Researcher: The target is a helix-turn-helix transcriptional regulator from a Candidatus Competibacteraceae bacterium.

Target sequence: MSDDVGHAIVIRRAILKMTQADLARRVGVTRNYISMIETGERPLTDDLLQKISAALGCKPEELTKWQQVA

Starting antibody Fv: VH: QVQLVQSGAEVKKPGASVKVSCKASGYNFTDGYMVWVRQAPGQGLEWMGDLLVFFDDAFYSENFKGRVTMTRDTSTSTVYMELSSLRSEDTAVYYCARLDPVIGALSHWGQGTLVTVSS VL: DIQMTQSPSSLSASVGDRVTITCQASQDIENELSWYQQKPGKAPKLLIYYASNLADGVPSRFSGSGSGQDYTLTISSLQPEDFATYYCLQSYDKPYTFGQGTKLEIK

Folding the sequences together gives this model.
């Protein structure tokens, strides 16, 4: 479940040509924190999900419901 | 003028707990991380963990095996580190330090708090 | 865990000398390394961040270099106030780890 969100983040960052460091800066966290979110080593809280989705220019459900997107 | 002011020295017996405070001023308290680093007498620096302040999200070193807890009180701009089940090898100076995620480094340090654990 | 090996453990030098201190990481840390100075009884002070950037208020005689696994702190002309212990810190992956320190002493 958290692994699916992590993959969604990786894919959206790649589309925007954003590095982990770029996303981290916009969210106000370290690069390694983003890395842990993406690999599923760190759970994604609701507040952080909102910040990440905003930085990626998408809605939170576009990250949490990745596998449901056709 | 970023300033981190820590609580005073503590003397504890083995098995007790200690809670050290770190009051921040001169910057937006919820920006970035508060890090805790300790230094035993005559030894090097040891990273204990950090707290991502805005999200109240802590990450702890495994070396402490669940004995450490980091919390914050945004109304007083204060971070706390609590270390339980104290042992004599926990005798050290404990520092809080601000990590600015933009530079990825410990830009400002508290003055340190000596915790002495004696049997 | 990423291990940081700092060399030398201690160093004797004279005022005016050029001094180098090295840190080697057990893996590539992509320049996420910082250098700190600590004098007895005092908190550490940030000197260099992201391998090579001079922190605010730090004299220009301090410089950092390196990449990958190998990093160097250089003091170009040693001053009396530079006698201290120096530490590197990797902030690439948690747990963050310090080098064991280099004590720089007056000769």
């Amino acid at each position: 479940m958290s692994d699916d969100v992590g993959h969604a983040i990786v894919i959206r960052r790649a589309i925007l040509k954003m590095t982990q460091a770029d996303l981290a800066r916009r969210v106000g966290v370290t690069r390694n924190y983003i890395s842990m979110i993406e690999t599923g080593e760190r759970p994604l809280t609701d507040d952080l999900l909102q910040k990440i989705s905003a930085a990626l220019g998408c809605k939170p459900e576009e990250l949490t419901k990745w596998q449901q997107v056709a | 003028q970023v300033q981190l002011v820590q609580s005073g020295a503590e003397v504890k017996k083995p098995g007790a707990s200690v809670k050290v405070s770190c009051k921040a001023s001169g910057y937006n308290f919820t920006d970035g991380y508060m890090v805790w680093v300790r230094q035993a007498p005559g030894q090097g620096l040891e990273w204990m963990g950090d707290l991502l302040v805005f999200f109240d999200d802590a990450f702890y070193s495994e070396n402490f095996k669940g004995r450490v807890t980091m919390t914050r009180d945004t109304s007083t701009s204060t971070v706390y580190m609590e270390l339980s089940s104290l042992r004599s090898e926990d005798t050290a100076v404990y520092y809080c330090a601000r990590l600015d995620p933009v530079i990825g480094a410990l830009s400002h340090w508290g003055q340190g708090t000596l915790v002495t654990v004696s049997s | 865990d990423i291990q940081m090996t700092q060399s030398p453990s201690s160093l004797s030098a004279s005022v005016g000398d050029r001094v180098t201190i090295t840190c080697q990481a057990s893996q590539d840390i992509e320049n996420e390394l910082s250098w700190y100075q600590q004098k007895p009884g005092k908190a550490p002070k940030l000197l260099i961040y992201y391998a090579s950037n001079l922190a605010d208020g730090v004299p220009s005689r301090f410089s950092g270099s390196g990449s990958g696994q190998d990093y160097t702190l250089t003091i170009s002309s040693l001053q009396p106030e530079d006698f201290a212990t120096y530490y590197c810190l990797q902030s690439y992956d948690k747990p963050y780890t310090f080098g064991q320190g280099t004590k720089l002493e007056i000769k």

Modeller: Every structure and outcome we discuss is computed, and none is measured.

Researcher: Numbering sequentially along the heavy chain (HC) and light chain (LC), what happens to binding if we go with LC Tyr92→Lys?

Modeller: Predicted binding gets much weaker. LC Tyr92, in CDR-L3, rests against target Arg31 and hydrogen-bonds to it through the backbone. The variant has no reliable pose, but losing the ring and placing a positive charge beside arginine are plausible causes. The starting sequence remains the working design.

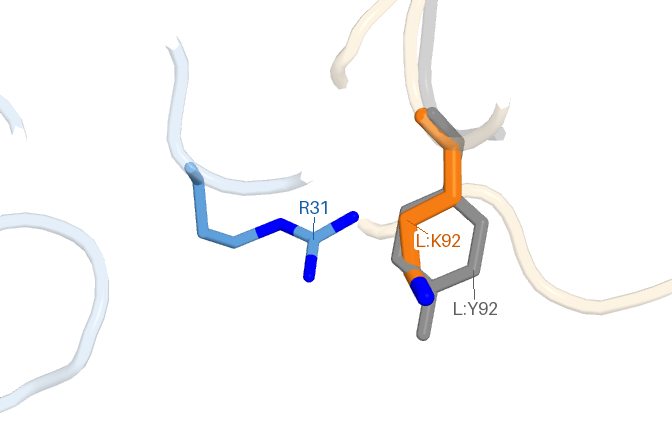
LC Tyr92→Lys is overlaid on the earlier pose, with the old side chain gray, the new one orange and target Arg31 blue. Each close-up shows one of several predicted models, with close polar atoms joined by dashes; the text counts only contacts that most of the models share.

Researcher: Up, down, or flat: how does HC Asp57→Glu/LC Lys94→Tyr affect binding?

Modeller: Up, by prediction. HC Glu57 keeps the aspartate's hydrogen bond to target Tyr33 and salt bridge to target Arg42. LC Lys94 only grazes target Asn32 and Met36, whereas tyrosine packs against Met36, a natural partner for an aromatic ring. LC Ser91 loses its backbone hydrogen bond to target Asn32, and LC Tyr96 its packing there. Either substitution could supply the gain, and both enter the working design.

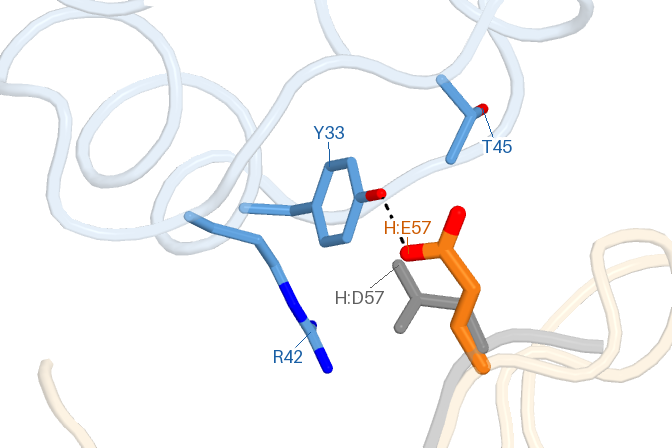
HC Asp57→Glu is shown with target Tyr33, Arg42 and Thr45.

Researcher: Quick check on HC Pro101→His/LC Tyr92→Gln/LC Tyr96→Gln: gain, loss, or wash?

Modeller: A large predicted loss. In the working design, HC Pro101 lies against the target's Gly28, Val29 and Thr30 loop, LC Tyr92 holds target Arg31, and LC Tyr96 hydrogen-bonds to target Asn32. Replacing all three may unsettle that whole stretch, but no dependable pose emerges to show how.

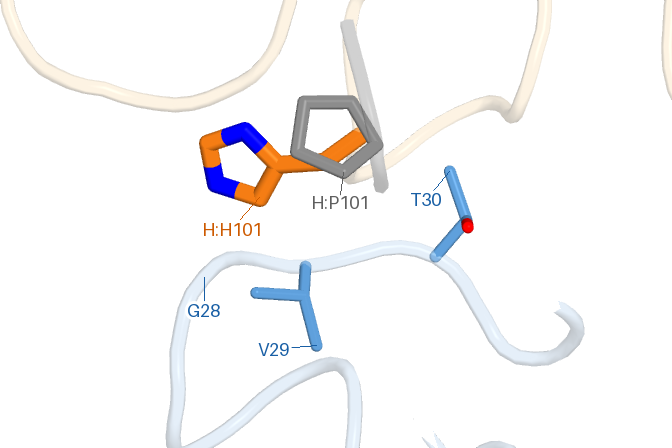
HC Pro101→His is overlaid on the earlier pose beside target Gly28, Val29 and Thr30.

Researcher: Is LC Glu32→Asp/LC Tyr92→Arg/LC Asp93→Ser bad news for binding?

Modeller: Yes, modelled binding suffers badly. LC Glu32 forms a salt bridge with target Arg31 and, like LC Tyr92, packs against it, while LC Asp93 only brushes target Asn32. The variant's pose is uncertain. I suspect a shorter acid reaches Arg31 less easily and the new arginine repels it.

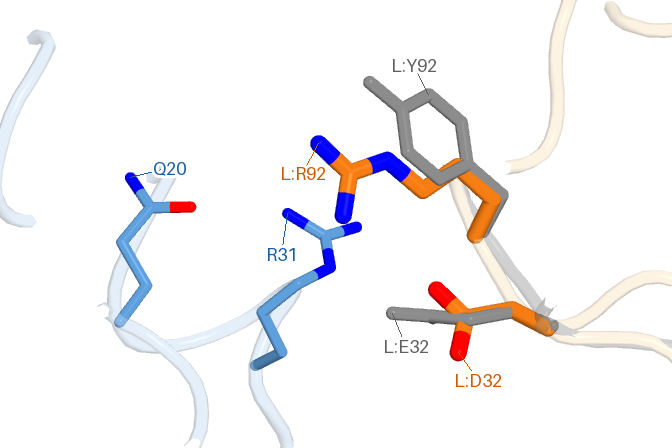
LC Tyr92→Arg/LC Glu32→Asp is overlaid on the earlier pose near target Gln20 and Arg31.

Researcher: Is LC Asp93→Thr an upgrade?

Modeller: Yes, a predicted upgrade, and it joins the working design. Both residues make only glancing contact with target Asn32, so the contacts don't explain the gain. A neutral, branched side chain may suit this part of CDR-L3 better.

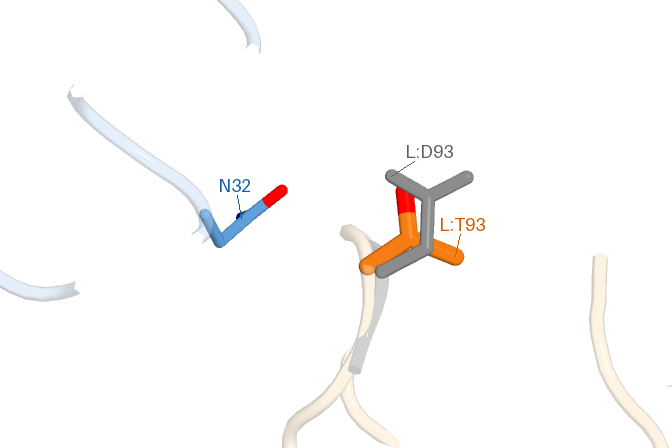
LC Asp93→Thr is shown beside target Asn32.

Researcher: Does HC Phe55→Val/HC Val102→Asp weaken the interaction?

Modeller: No, it is predicted to tighten, and both substitutions carry forward. HC Phe55 covers target Asp47, Leu48 and Lys51, while valine reaches only Leu48. HC Val102 has no steady contact, but aspartate just reaches target Arg25, where opposite charges may help. Elsewhere, HC Glu57 gains packing against target Arg42 and HC Phe59 against target Met36, while HC Pro101 loses it at target Thr30. Neither substitution can take the credit alone.

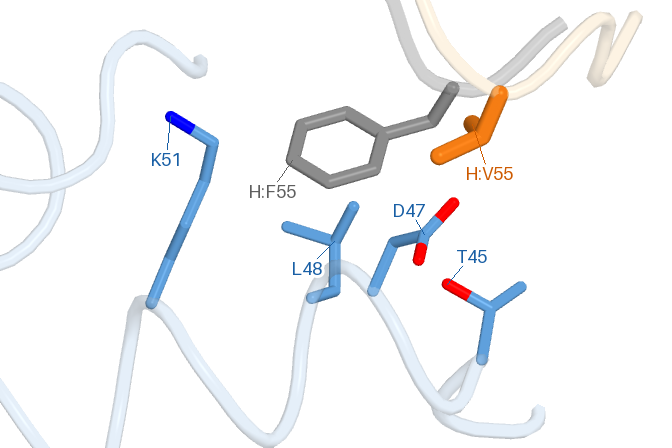
HC Phe55→Val is shown with target Thr45, Asp47, Leu48 and Lys51.

Researcher: What happens with HC Phe54→Asp/LC Tyr92→Phe/LC Tyr96→Leu?

Modeller: Computed binding gets much weaker. HC Asp54 trades packing against target Lys51 for a salt bridge, and LC Phe92 keeps both of the tyrosine's contacts with target Arg31. LC Leu96 gives up the hydrogen bond to target Asn32 and hardly reaches it. That lost bond is one suspect, though the three effects can't be separated.

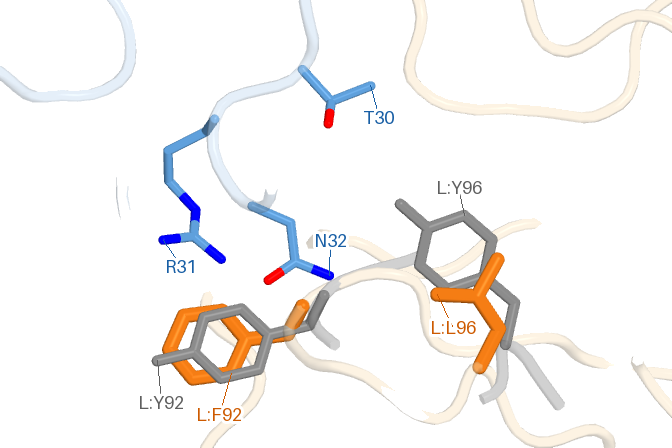
LC Tyr92→Phe/LC Tyr96→Leu is shown with target Thr30, Arg31 and Asn32.

Researcher: Up, down, or flat for HC Phe54→Glu/HC Val55→Phe/HC Ser107→Asp?

Modeller: Up in the predictions, so the working design takes all three. HC Glu54 replaces packing against target Lys51 with a salt bridge, and the restored HC Phe55 again spans target Asp47, Leu48 and Lys51. An acid beside a ring plausibly serves both the charged and the greasy parts of this helix. HC position 107 has no steady contact either way. HC Glu57 gains a hydrogen bond to target Thr45 but loses packing against Arg42. At target Thr30, HC Pro101 regains its packing and HC Tyr33 loses one hydrogen bond.

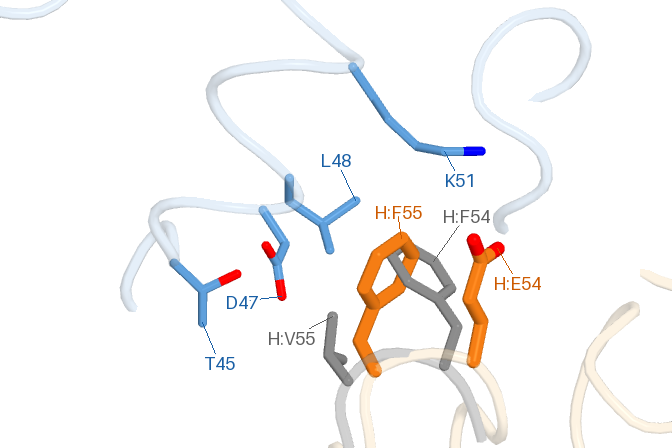
HC Val55→Phe/HC Phe54→Glu is shown with target Thr45, Asp47, Leu48 and Lys51.

Researcher: HC Glu57→Tyr: gain, loss, or wash?

Modeller: A large computed loss. The glutamate hydrogen-bonds to target Tyr33 and Thr45, packs against that tyrosine and forms a salt bridge with target Arg42. The new ring keeps the Thr45 bond and lies against target Thr45 and Leu48, but lets go of Tyr33 and Arg42. Its packing apparently cannot replace the acid's polar network.

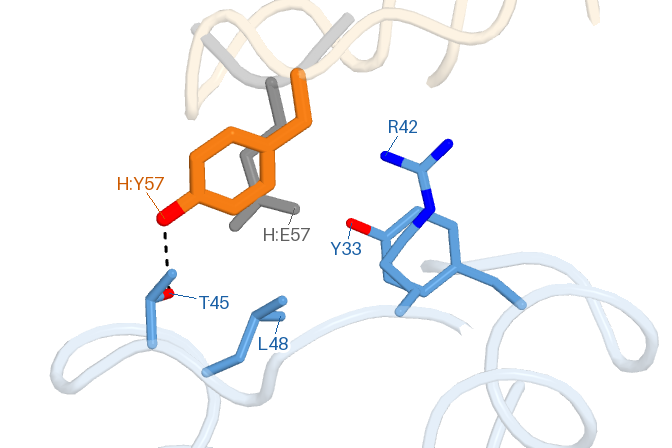
HC Glu57→Tyr is shown with target Tyr33, Arg42, Thr45 and Leu48.

Researcher: Is HC Phe55→Pro bad news?

Modeller: Yes, predicted binding suffers greatly. Packing shifts from target Asp47, Leu48 and Lys51 to Thr45 and Leu48, and HC Glu54 loses its salt bridge to target Lys51. Since valine appears here in an improved variant, losing the ring may not be the whole story. Proline's constrained backbone could also misplace the neighbouring acid.

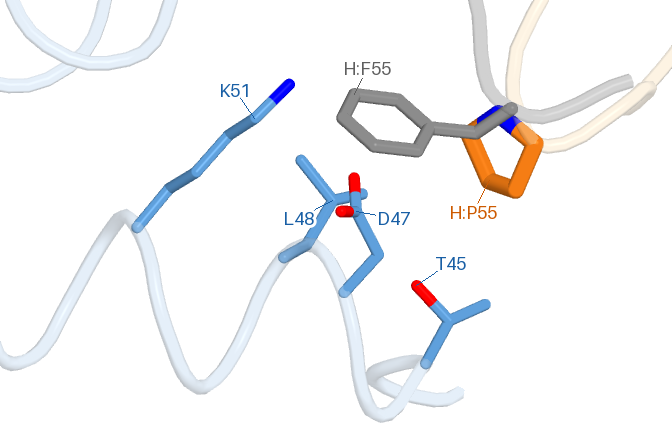
HC Phe55→Pro is shown with target Thr45, Asp47, Leu48 and Lys51.

Researcher: Is HC Leu52→Met/HC Leu99→Asn an upgrade?

Modeller: No, a steep downgrade as modelled. HC Leu52 sits against target Val29 and Tyr33, whereas methionine keeps only Tyr33, suggesting that the branched shape fits better. HC position 99 just skims target Thr30 with either residue, though a polar side chain there might disturb the antibody's own packing.

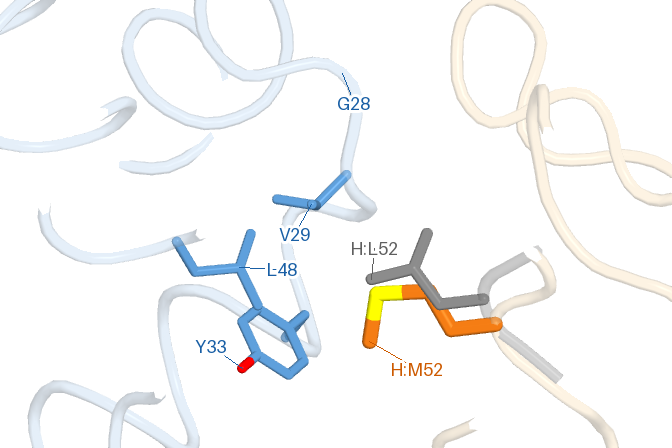
HC Leu52→Met is shown with target Gly28, Val29, Tyr33 and Leu48.

Researcher: Does HC Tyr33→Ser/HC Glu57→Phe weaken the interaction?

Modeller: Yes, it is predicted to weaken sharply, and the variant cannot be placed with confidence. HC Tyr33 covers target Val29 and Thr30 and hydrogen-bonds to the latter's backbone, a job serine is probably too short for. Phenylalanine has neither the charge nor the polar atoms that HC Glu57 offers target Arg42, Tyr33 and Thr45.

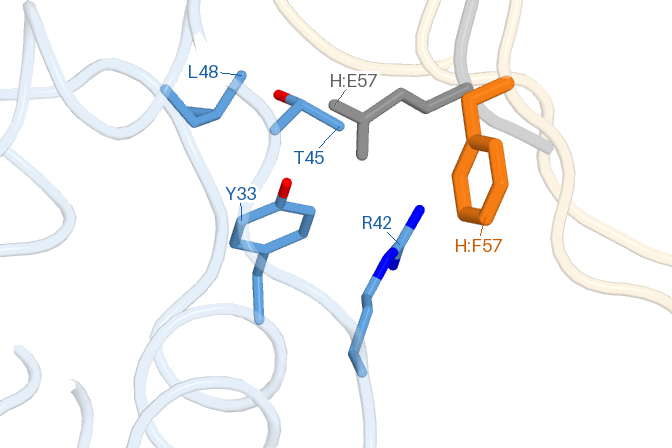
HC Glu57→Phe is overlaid on the earlier pose with target Tyr33, Arg42, Thr45 and Leu48.

Researcher: What happens if we go with HC Glu54→Phe/LC Thr93→Asp?

Modeller: Binding is expected to get much weaker. HC position 54 returns from a salt bridge with target Lys51 to packing alone. LC position 93 still only grazes target Asn32, but this undoes a substitution that helps on its own, so both reversions may cost something. Hydrogen bonds gained from HC Tyr33, the HC Ala58 backbone and LC Tyr96 to target Thr30, Arg42 and Asn32, respectively, don't compensate.

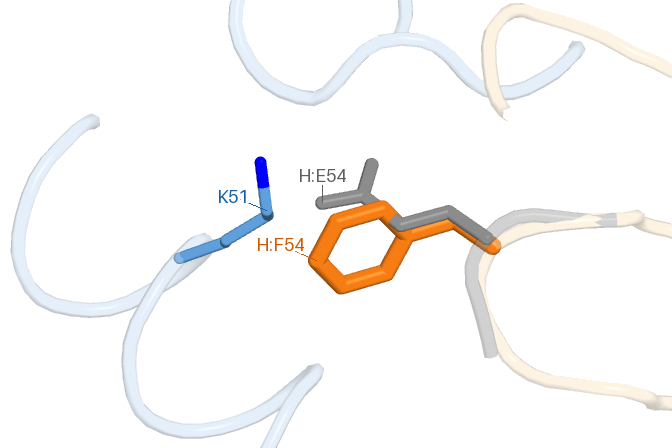
HC Glu54→Phe is shown beside target Lys51.

Researcher: Up, down, or flat for HC Leu52→Trp/HC Glu54→Trp/LC Thr93→Gln?

Modeller: Far down, by prediction, with no trustworthy pose. Tryptophan may be too bulky where HC Leu52 meets target Val29 and Tyr33, and it cannot reproduce HC Glu54's salt bridge to target Lys51. LC Thr93 scarcely contacts target Asn32, so the glutamine's share is unclear.

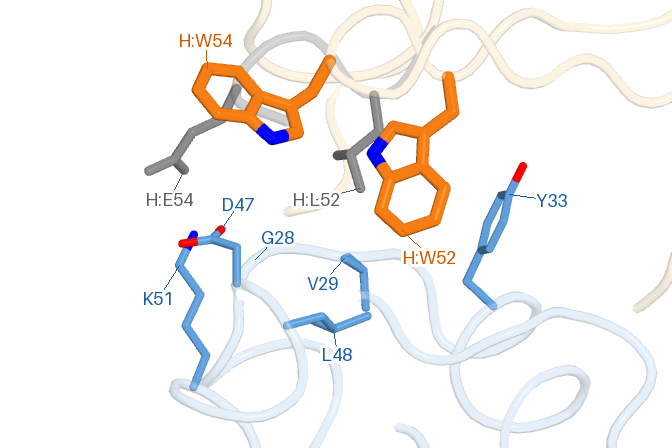
HC Leu52→Trp/HC Glu54→Trp is shown with target Gly28, Val29, Tyr33, Asp47, Leu48 and Lys51.

Researcher: HC Asp102→Ile/LC Thr93→Asp: gain, loss, or wash?

Modeller: A predicted loss. Before and after, these positions only brush target Arg25 and Asn32, respectively. HC Phe59 loses its packing against target Met36, while LC Tyr96 gains a hydrogen bond to target Asn32. Aspartate at LC position 93 is again a suspect, so this doesn't establish a need for HC Asp102.

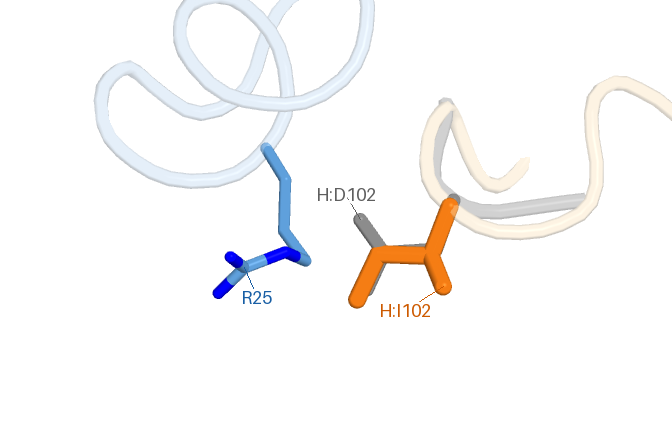
HC Asp102→Ile is shown beside target Arg25.

Researcher: Which design comes out best overall?

Modeller: The working design carrying HC Phe54→Glu/HC Asp57→Glu/HC Val102→Asp/HC Ser107→Asp/LC Asp93→Thr/LC Lys94→Tyr. It is predicted to bind far better than the start, with a confidently modelled interface.

Its sequence: VH: QVQLVQSGAEVKKPGASVKVSCKASGYNFTDGYMVWVRQAPGQGLEWMGDLLVEFDEAFYSENFKGRVTMTRDTSTSTVYMELSSLRSEDTAVYYCARLDPDIGALDHWGQGTLVTVSS VL: DIQMTQSPSSLSASVGDRVTITCQASQDIENELSWYQQKPGKAPKLLIYYASNLADGVPSRFSGSGSGQDYTLTISSLQPEDFATYYCLQSYTYPYTFGQGTKLEIK

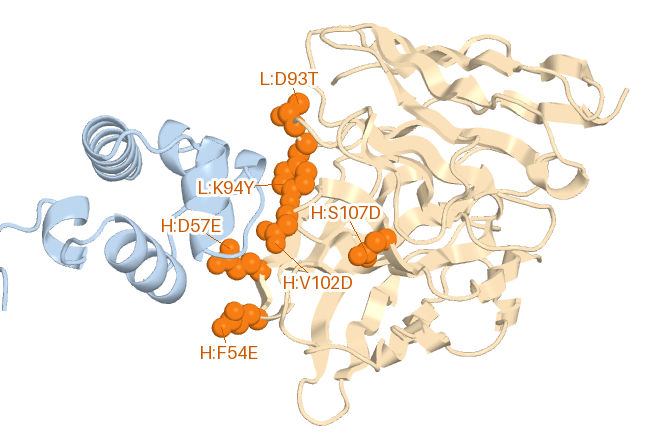
The whole final complex shows the target in pale blue, the binder in pale orange and the side chains that differ from the start as orange spheres.

Researcher: So what does this target want from a binder?

Modeller: The predictions favor acids facing its basic residues: HC Glu54 at target Lys51, HC Glu57 at target Arg42, with hydrogen bonds to target Tyr33 and Thr45, and LC Glu32 at target Arg31.

Around those, they favor rings and snug hydrophobic side chains. HC Tyr33, Leu52 and Pro101 cover the region around target Val29, and HC Phe55 lies on the helix bearing target Leu48. LC Tyr92 meets target Arg31, while HC Phe59 and LC Tyr94 meet target Met36. Threonine is preferred to aspartate at LC position 93 despite little contact.

Single substitutions argue against lysine at LC position 92, tyrosine at HC position 57 and proline at HC position 55. Less certainly, combined substitutions suggest avoiding a small residue at HC position 33, and leaving HC Leu52, HC Pro101 and LC Tyr96 in place.